Scientist: A tyrosine on a helix, with leucines and a proline nearby, marks this site on a bacterial addiction module antidote protein of the HigA family.

The target sequence is: MITKRKPRHPGELIKRQYLEPLNMTITELAEILNVSRKTVSEIVNEQASVTPNMALRLARAFQTTPELWLNLQQKYDVWCAANESEAWKEISPINLQTC

The starting nanobody is: QVQLVESGGALVQPGGSLRLSCAASGFTPGYSVMRWYRQAPGKEREWVAGINLKLGRKSYEDSVEGRFTISRDDARNTVYLQMNSLKPEDTAVYYCTKIEPAPDRLGYIEYWGQGTQVTVSS

Structure prediction before any mutation:
């Protein structure tokens, strides 16, 4: 489902729902996830996507499912794609009617 | 399932010291933070100190920094608040909280104890 309002990037949710409440820094989360600080910083600053590998790491660290992270990223990505062009709107559905 | 029991609240004179304890029960996997809050009569509840149990980072509200020390005993699953140089304005009910990642959703779960009364009489 494509909403009118831009969904929140998973990185904003990491910041607001984990880093701030748990008093945790980007550097500390990077250590926990066994990735570079730059990798985490780019996600938190909404400059990079949560990949399937990162979703697994986040799920392990925060005891969520990886699907939770991937669904958030998917909603964000589909919204962005839908608003970057209108070419997809010109495609006609298949098998709508038989005569 | 997580239960927090505070103890150590007492009546003390200004300049005195107390150590509050917060014993936690129940298993909570992952990273968590334990915090102390206090609420004086007629005032809003305010944050006092916190400690991340895995990372060990401690933090304090400005008015207590240098006077209060948060610490932990991992063997007893207990967090302490050492309160020195107590002032009448430190009089409050002190609450222990525990914050941990929620296991099935985004965000966190927050648990609260019943509180322990600290009174600094002038």

How do its variants compare?

Colleague: Every structure and outcome here is computed, not measured. Each variant is compared with the reference, the best design so far. Numbering is sequential along each chain, not by an antibody scheme, and edits are always in the binder.

Scientist: In CDR3, Y108 rests against target P21. What does Y108V do?

Colleague: It is predicted to bind far more tightly and becomes the reference. V108 touches both P21 and L22 of the target, and binder I99 now reaches L22 too. The smaller, branched side chain probably lets the loop settle against this nonpolar patch.

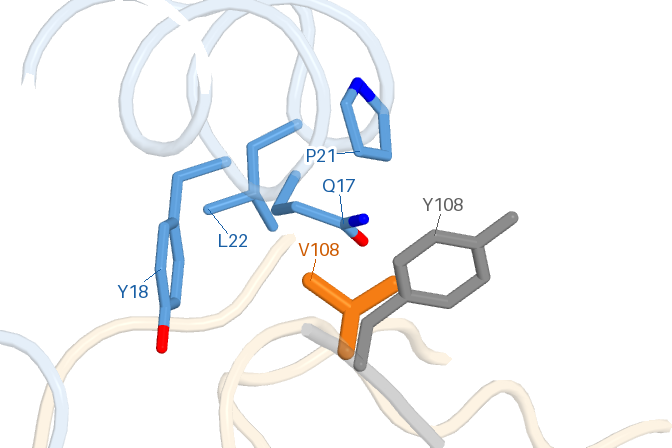
Y108V beside target Q17, Y18, P21 and L22, with the old side chain gray, the new one orange and target residues blue. Each close-up shows one of several predicted models, with close polar atoms joined by dashes; the text goes by what most predictions agree on, which may be fewer bonds.

Scientist: What about G30Q/R35Q/V108A? G30 grazes target Q63, R35 hydrogen-bonds to the backbone of P21, and V108 covers P21 and L22.

Colleague: That variant is far inferior by the score. Neither glutamine holds a steady contact, and binder R57 stops packing against target E28. A108 keeps both partners and adds a backbone hydrogen bond to target Q17. Losing the R35 bond is a plausible cause, though the edits are not separated.

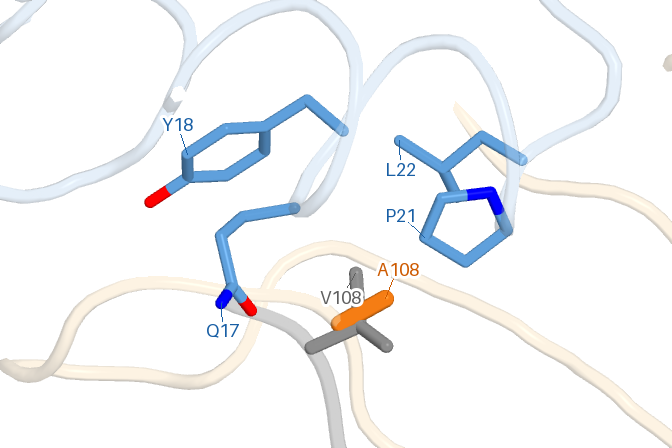
V108A with target Q17, Y18, P21 and L22.

Scientist: L106 in CDR3 sits among target L13, Y18 and W69. How does L106I fare?

Colleague: It is predicted to be harmless, with no gain, so the reference stays. I106 leaves L13 and meets target Q17, Y18, L68, W69 and L72. This largely hydrophobic pocket seems to accept either isomer.

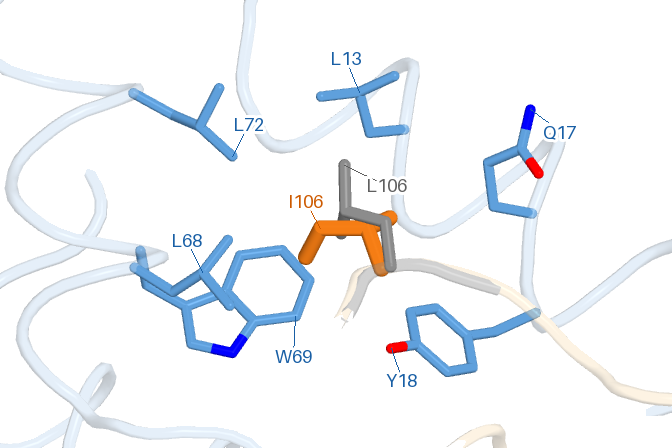
L106I among target L13, Q17, Y18, L68, W69 and L72.

Scientist: And R35Q/G107I? R35 bonds to the target backbone at P21, and the backbone of G107 bonds to target Y18.

Colleague: The pair is predicted to bind far more weakly. The binder cannot be placed with confidence, so there are no new contacts to interpret. Glutamine may be too short to replace arginine, or isoleucine may crowd the loop.

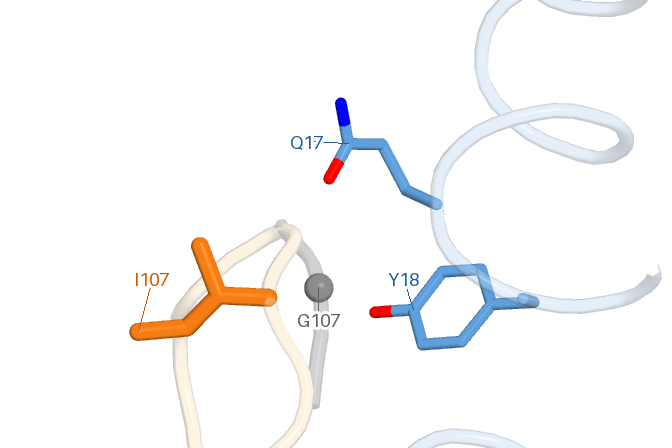
G107I near target Q17 and Y18.

Scientist: K54 in CDR2 has no steady partner, and E100 in CDR3 only brushes target L22. What comes of K54I/E100Q?

Colleague: It is about level by the score and is not kept. I54 also lacks a steady partner, and Q100 still brushes L22. Neither charge appears important in this setting.

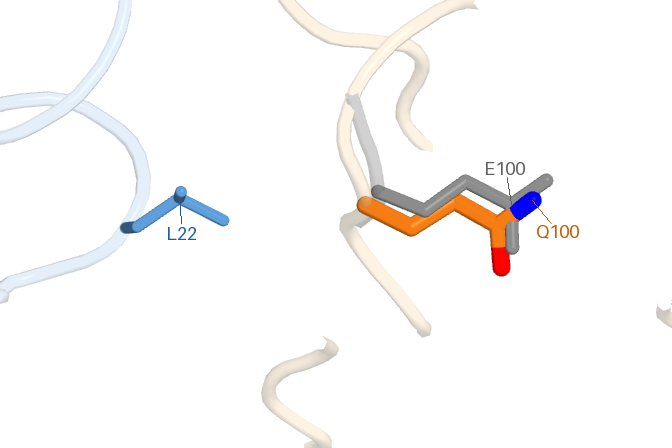
E100Q next to target L22.

Scientist: Consider V33I/P103G/L106I. V33 in CDR1 lies against target L22, P103 in CDR3 skims Q63, and L106 contacts L13, Y18 and W69.

Colleague: Together they are predicted to be very harmful. I33 still meets target L22, G103 skims F62 and Q63, and I106 contacts Q17, Y18 and L68. Binder D104 loses its backbone hydrogen bond to Q63. Since L106I alone is harmless, I suspect a loop loosened by glycine or excess bulk at position 33.

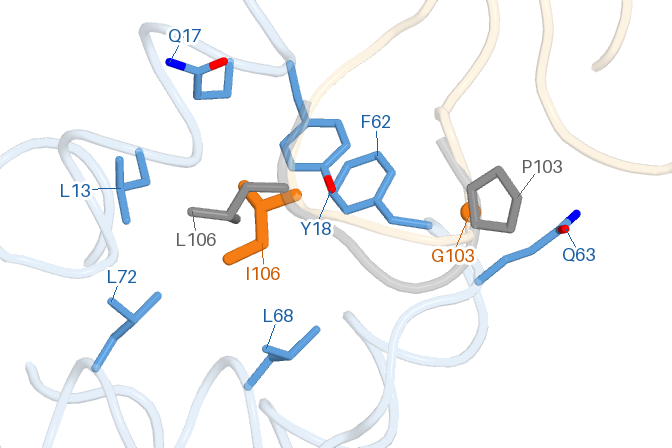
L106I and P103G with target residues including Y18, F62, Q63 and L68.

Scientist: What happens with V33M/G107M, where V33 contacts target L22 and G107 bonds to Y18?

Colleague: Predicted binding is much weaker. M33 lies against target N23 instead of L22, and M107 only grazes Q17 and Y18, without the bond. Either position may lack room for a long side chain.

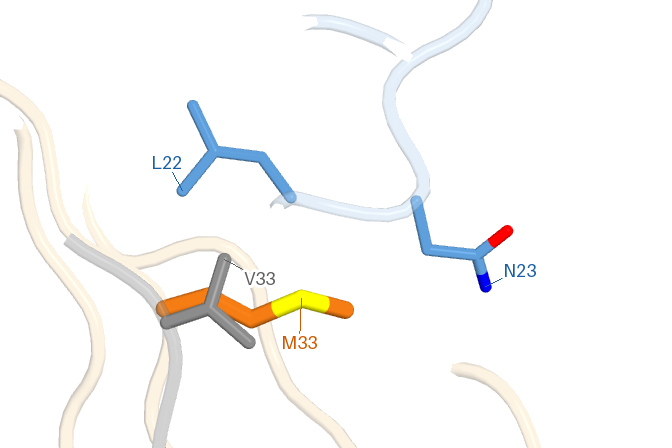
V33M alongside target L22 and N23.

Scientist: L55 in CDR2 leans on target E28 and I32. How about L55V/G107V, which also replaces the glycine bonded to Y18?

Colleague: By the score, it is far inferior. V55 keeps only E28, and V107 makes just glancing contact with target Q17 and Y18. Binder P101 now packs against Y18, and the backbone of binder R105 bonds to it. Shorter reach at 55 or crowding at 107 could outweigh those additions.

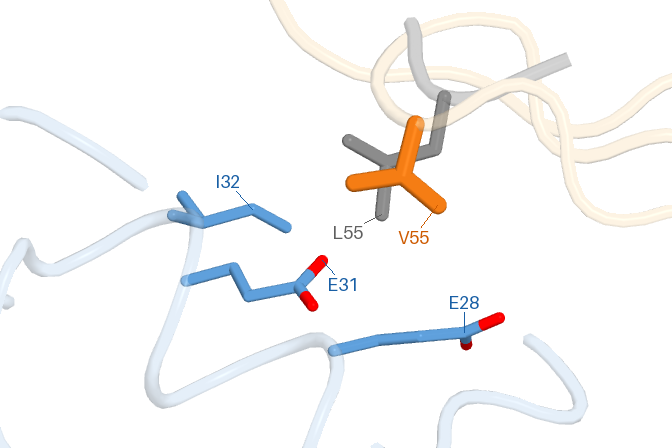
L55V with target E28, E31 and I32.

Scientist: P103 has only a light contact with target Q63. Does P103N matter?

Colleague: Predicted binding is essentially unchanged, and the reference stands. N103 touches Q63 just as lightly, which suggests that the proline ring is not required here.

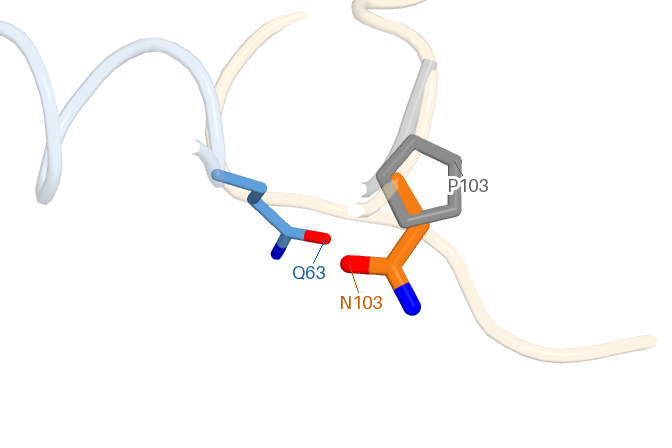
P103N beside target Q63.

Scientist: Take R57I/D104T. R57 in CDR2 bonds to the backbone of target N23, packs against E28 and forms a salt bridge with it. D104 shares a backbone hydrogen bond with target Q63.

Colleague: This variant is predicted to bind more weakly. I57 still lies against E28 but makes neither polar interaction, and binder L106 loses target L13. T104 preserves the Q63 bond, which needs only main-chain atoms, so the missing arginine is the likelier cause.

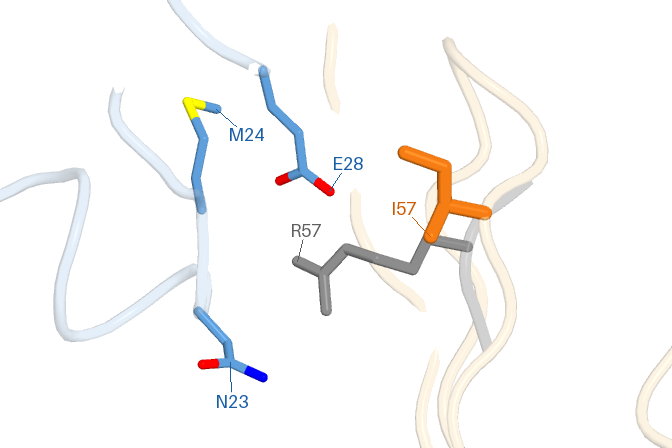
R57I near target N23, M24 and E28.

Scientist: Y31 in CDR1 covers target L22, M24 and I32, while L106 meets L13, Y18 and W69. What does Y31I/L106I give?

Colleague: It is superior by the score, and both edits enter the reference. Binder I31 leaves M24, keeps L22 and I32, and reaches target A61 and F62. I106 contacts target Q17, Y18, L68, W69 and L72, and the backbone of binder R105 bonds to Y18. Because L106I alone changes little, the gain probably comes from Y31I, alone or with its partner. A compact aliphatic group may fit between these helices better than a broad ring.

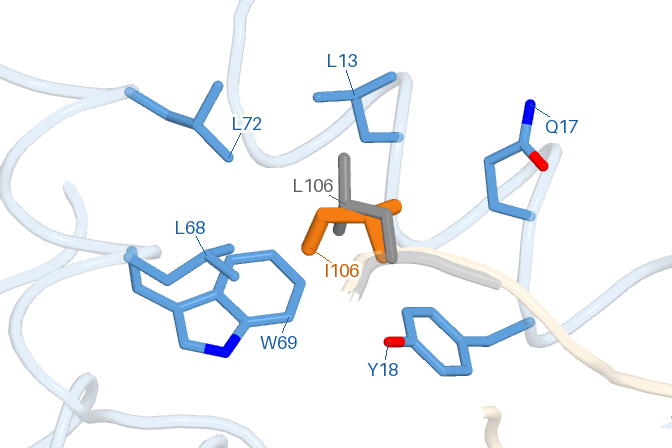
L106I surrounded by target L13, Q17, Y18, L68, W69 and L72.

Scientist: The backbone of G107 still bonds to target Y18. What about G107A by itself?

Colleague: It is predicted to be harmless, though it is not carried forward. A107 merely brushes target Q17 and Y18, and binder I106 loses L72. The glycine's bond thus seems dispensable in this reference. If the larger replacements do harm, bulk is a better explanation.

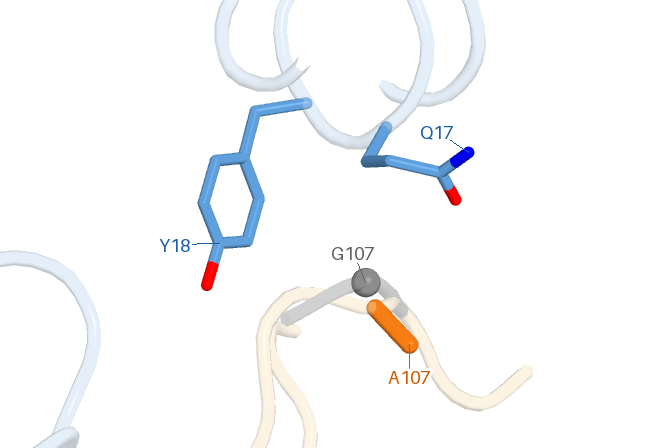
G107A next to target Q17 and Y18.

Scientist: And R35Q/R57M? These arginines bond to the target backbone at P21 and N23, respectively, and R57 also pairs with E28.

Colleague: The combination is far inferior by the score. No reliable pose emerges, so contacts cannot explain it. My inference is that the arginines help orient the binder, with a reach and charge that these replacements lack.

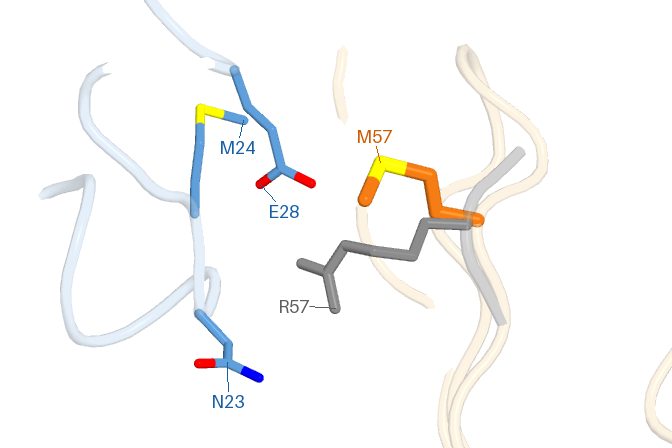
R57M with target N23, M24 and E28, the variant laid onto the earlier design's pose.

Scientist: How does P103M/I106T compare? P103 grazes target Q63, and I106 nestles among Q17, Y18, L68, W69 and L72.

Colleague: It is predicted to be harmful. M103 packs against Q63, but T106 touches only target L13 and L68, and binder R105 loses its bond to Y18. A small, polar threonine probably serves this greasy pocket poorly, although that edit is not isolated.

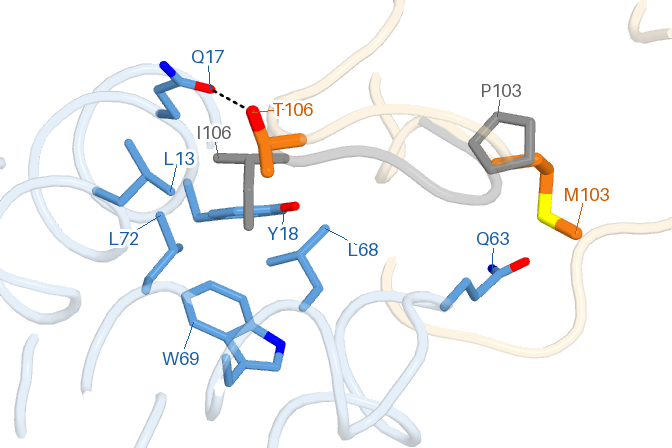
I106T and P103M with target residues including L13, Y18, Q63, L68 and W69.

Scientist: P101 in CDR3 rests on target F62, and P103 skims Q63. What follows from P101L/P103R?

Colleague: The variant roughly ties by the score, so both prolines stay. L101 contacts target Y18, F62 and Q63, while R103 and the backbone of binder P29 bond to Q63. However, binder I31, I99 and R105 lose their respective links to target A61, L22 and Y18. Gains and losses may cancel.

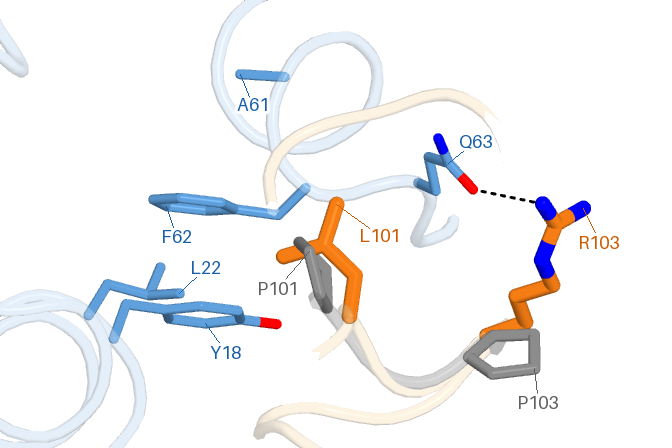
P101L and P103R with target Y18, L22, A61, F62 and Q63.

Scientist: What of R57S/P101Q/P103L? R57 engages target N23 and E28, P101 meets F62, and P103 brushes Q63.

Colleague: Much weaker binding is predicted. S57 hydrogen-bonds to E28 but lacks the salt bridge and the N23 bond. Q101 keeps F62, and L103 packs against Q63. Binder I31 loses target A61, and binder D104 and R105 lose their backbone bonds. Removing the arginine while disturbing CDR3 may account for the large drop.

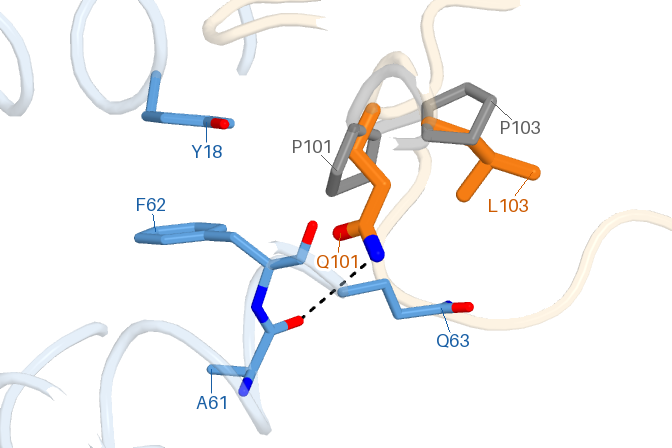
P101Q and P103L near target Y18, A61, F62 and Q63.

Scientist: L55 touches target E28 and I32, and R57 holds N23 and E28. How does L55K/R57K turn out?

Colleague: It is inferior by the score. K55 retains only E28, K57 has no steady partner, and binder I99 loses target L22. Positive charge alone seems insufficient, perhaps because lysine cannot span two partners as arginine's guanidinium group can.

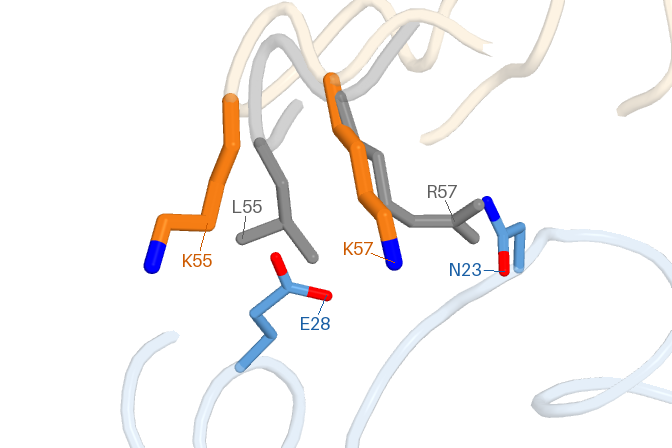
L55K and R57K with target N23 and E28, the old binder laid onto the new pose.

Scientist: And N52L/K54I/E100Q? In this reference, N52 of CDR2 grazes target M24, K54 lies against I32, and E100 has no steady contact.

Colleague: The set is predicted to be helpful and becomes the reference. L52 packs against target M24 and E28, I54 keeps I32, and Q100 has no steady partner. Binder R57 stops packing against E28 but retains the salt bridge. K54I/E100Q makes little difference in an earlier reference, so N52L is the likeliest contributor, plausibly by giving the methionine a nonpolar neighbor.

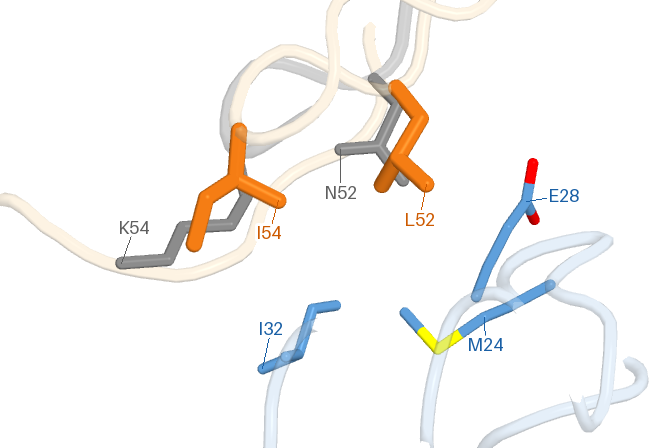
N52L and K54I beside target M24, E28 and I32.

Scientist: Which design is best overall?

Colleague: That one, which carries Y31I/N52L/K54I/E100Q/L106I/Y108V. It is predicted to bind far more tightly than the start, with a confidently modelled interface.

Its sequence is: QVQLVESGGALVQPGGSLRLSCAASGFTPGISVMRWYRQAPGKEREWVAGILLILGRKSYEDSVEGRFTISRDDARNTVYLQMNSLKPEDTAVYYCTKIQPAPDRIGVIEYWGQGTQVTVSS

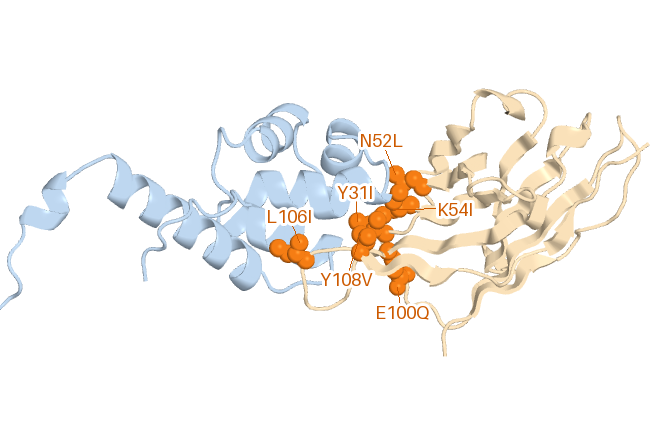
The whole final complex, with the target pale blue, the binder pale orange and side chains that differ from the start as orange spheres.

Scientist: So what does this target want from a binder?

Colleague: The predictions favor aliphatic side chains on its hydrophobic patches. The clearest case is valine at binder 108, against target P21 and L22. They also favor isoleucine at 31 against target I32, A61 and F62, leucines at 52 and 55 around target M24, E28 and I32, and leucine or isoleucine at 106 beside target Y18 and W69.

For polar contacts, they favor arginine at binder 35 for the backbone of target P21, and at 57 for target N23 and E28. Position 107 is best left as glycine or alanine, and 33 as valine against target L22, while 103 tolerates some variety.

They argue against replacing either arginine, enlarging 33, going beyond alanine at 107, or putting threonine at 106, although each of those warnings rests on variants with several edits.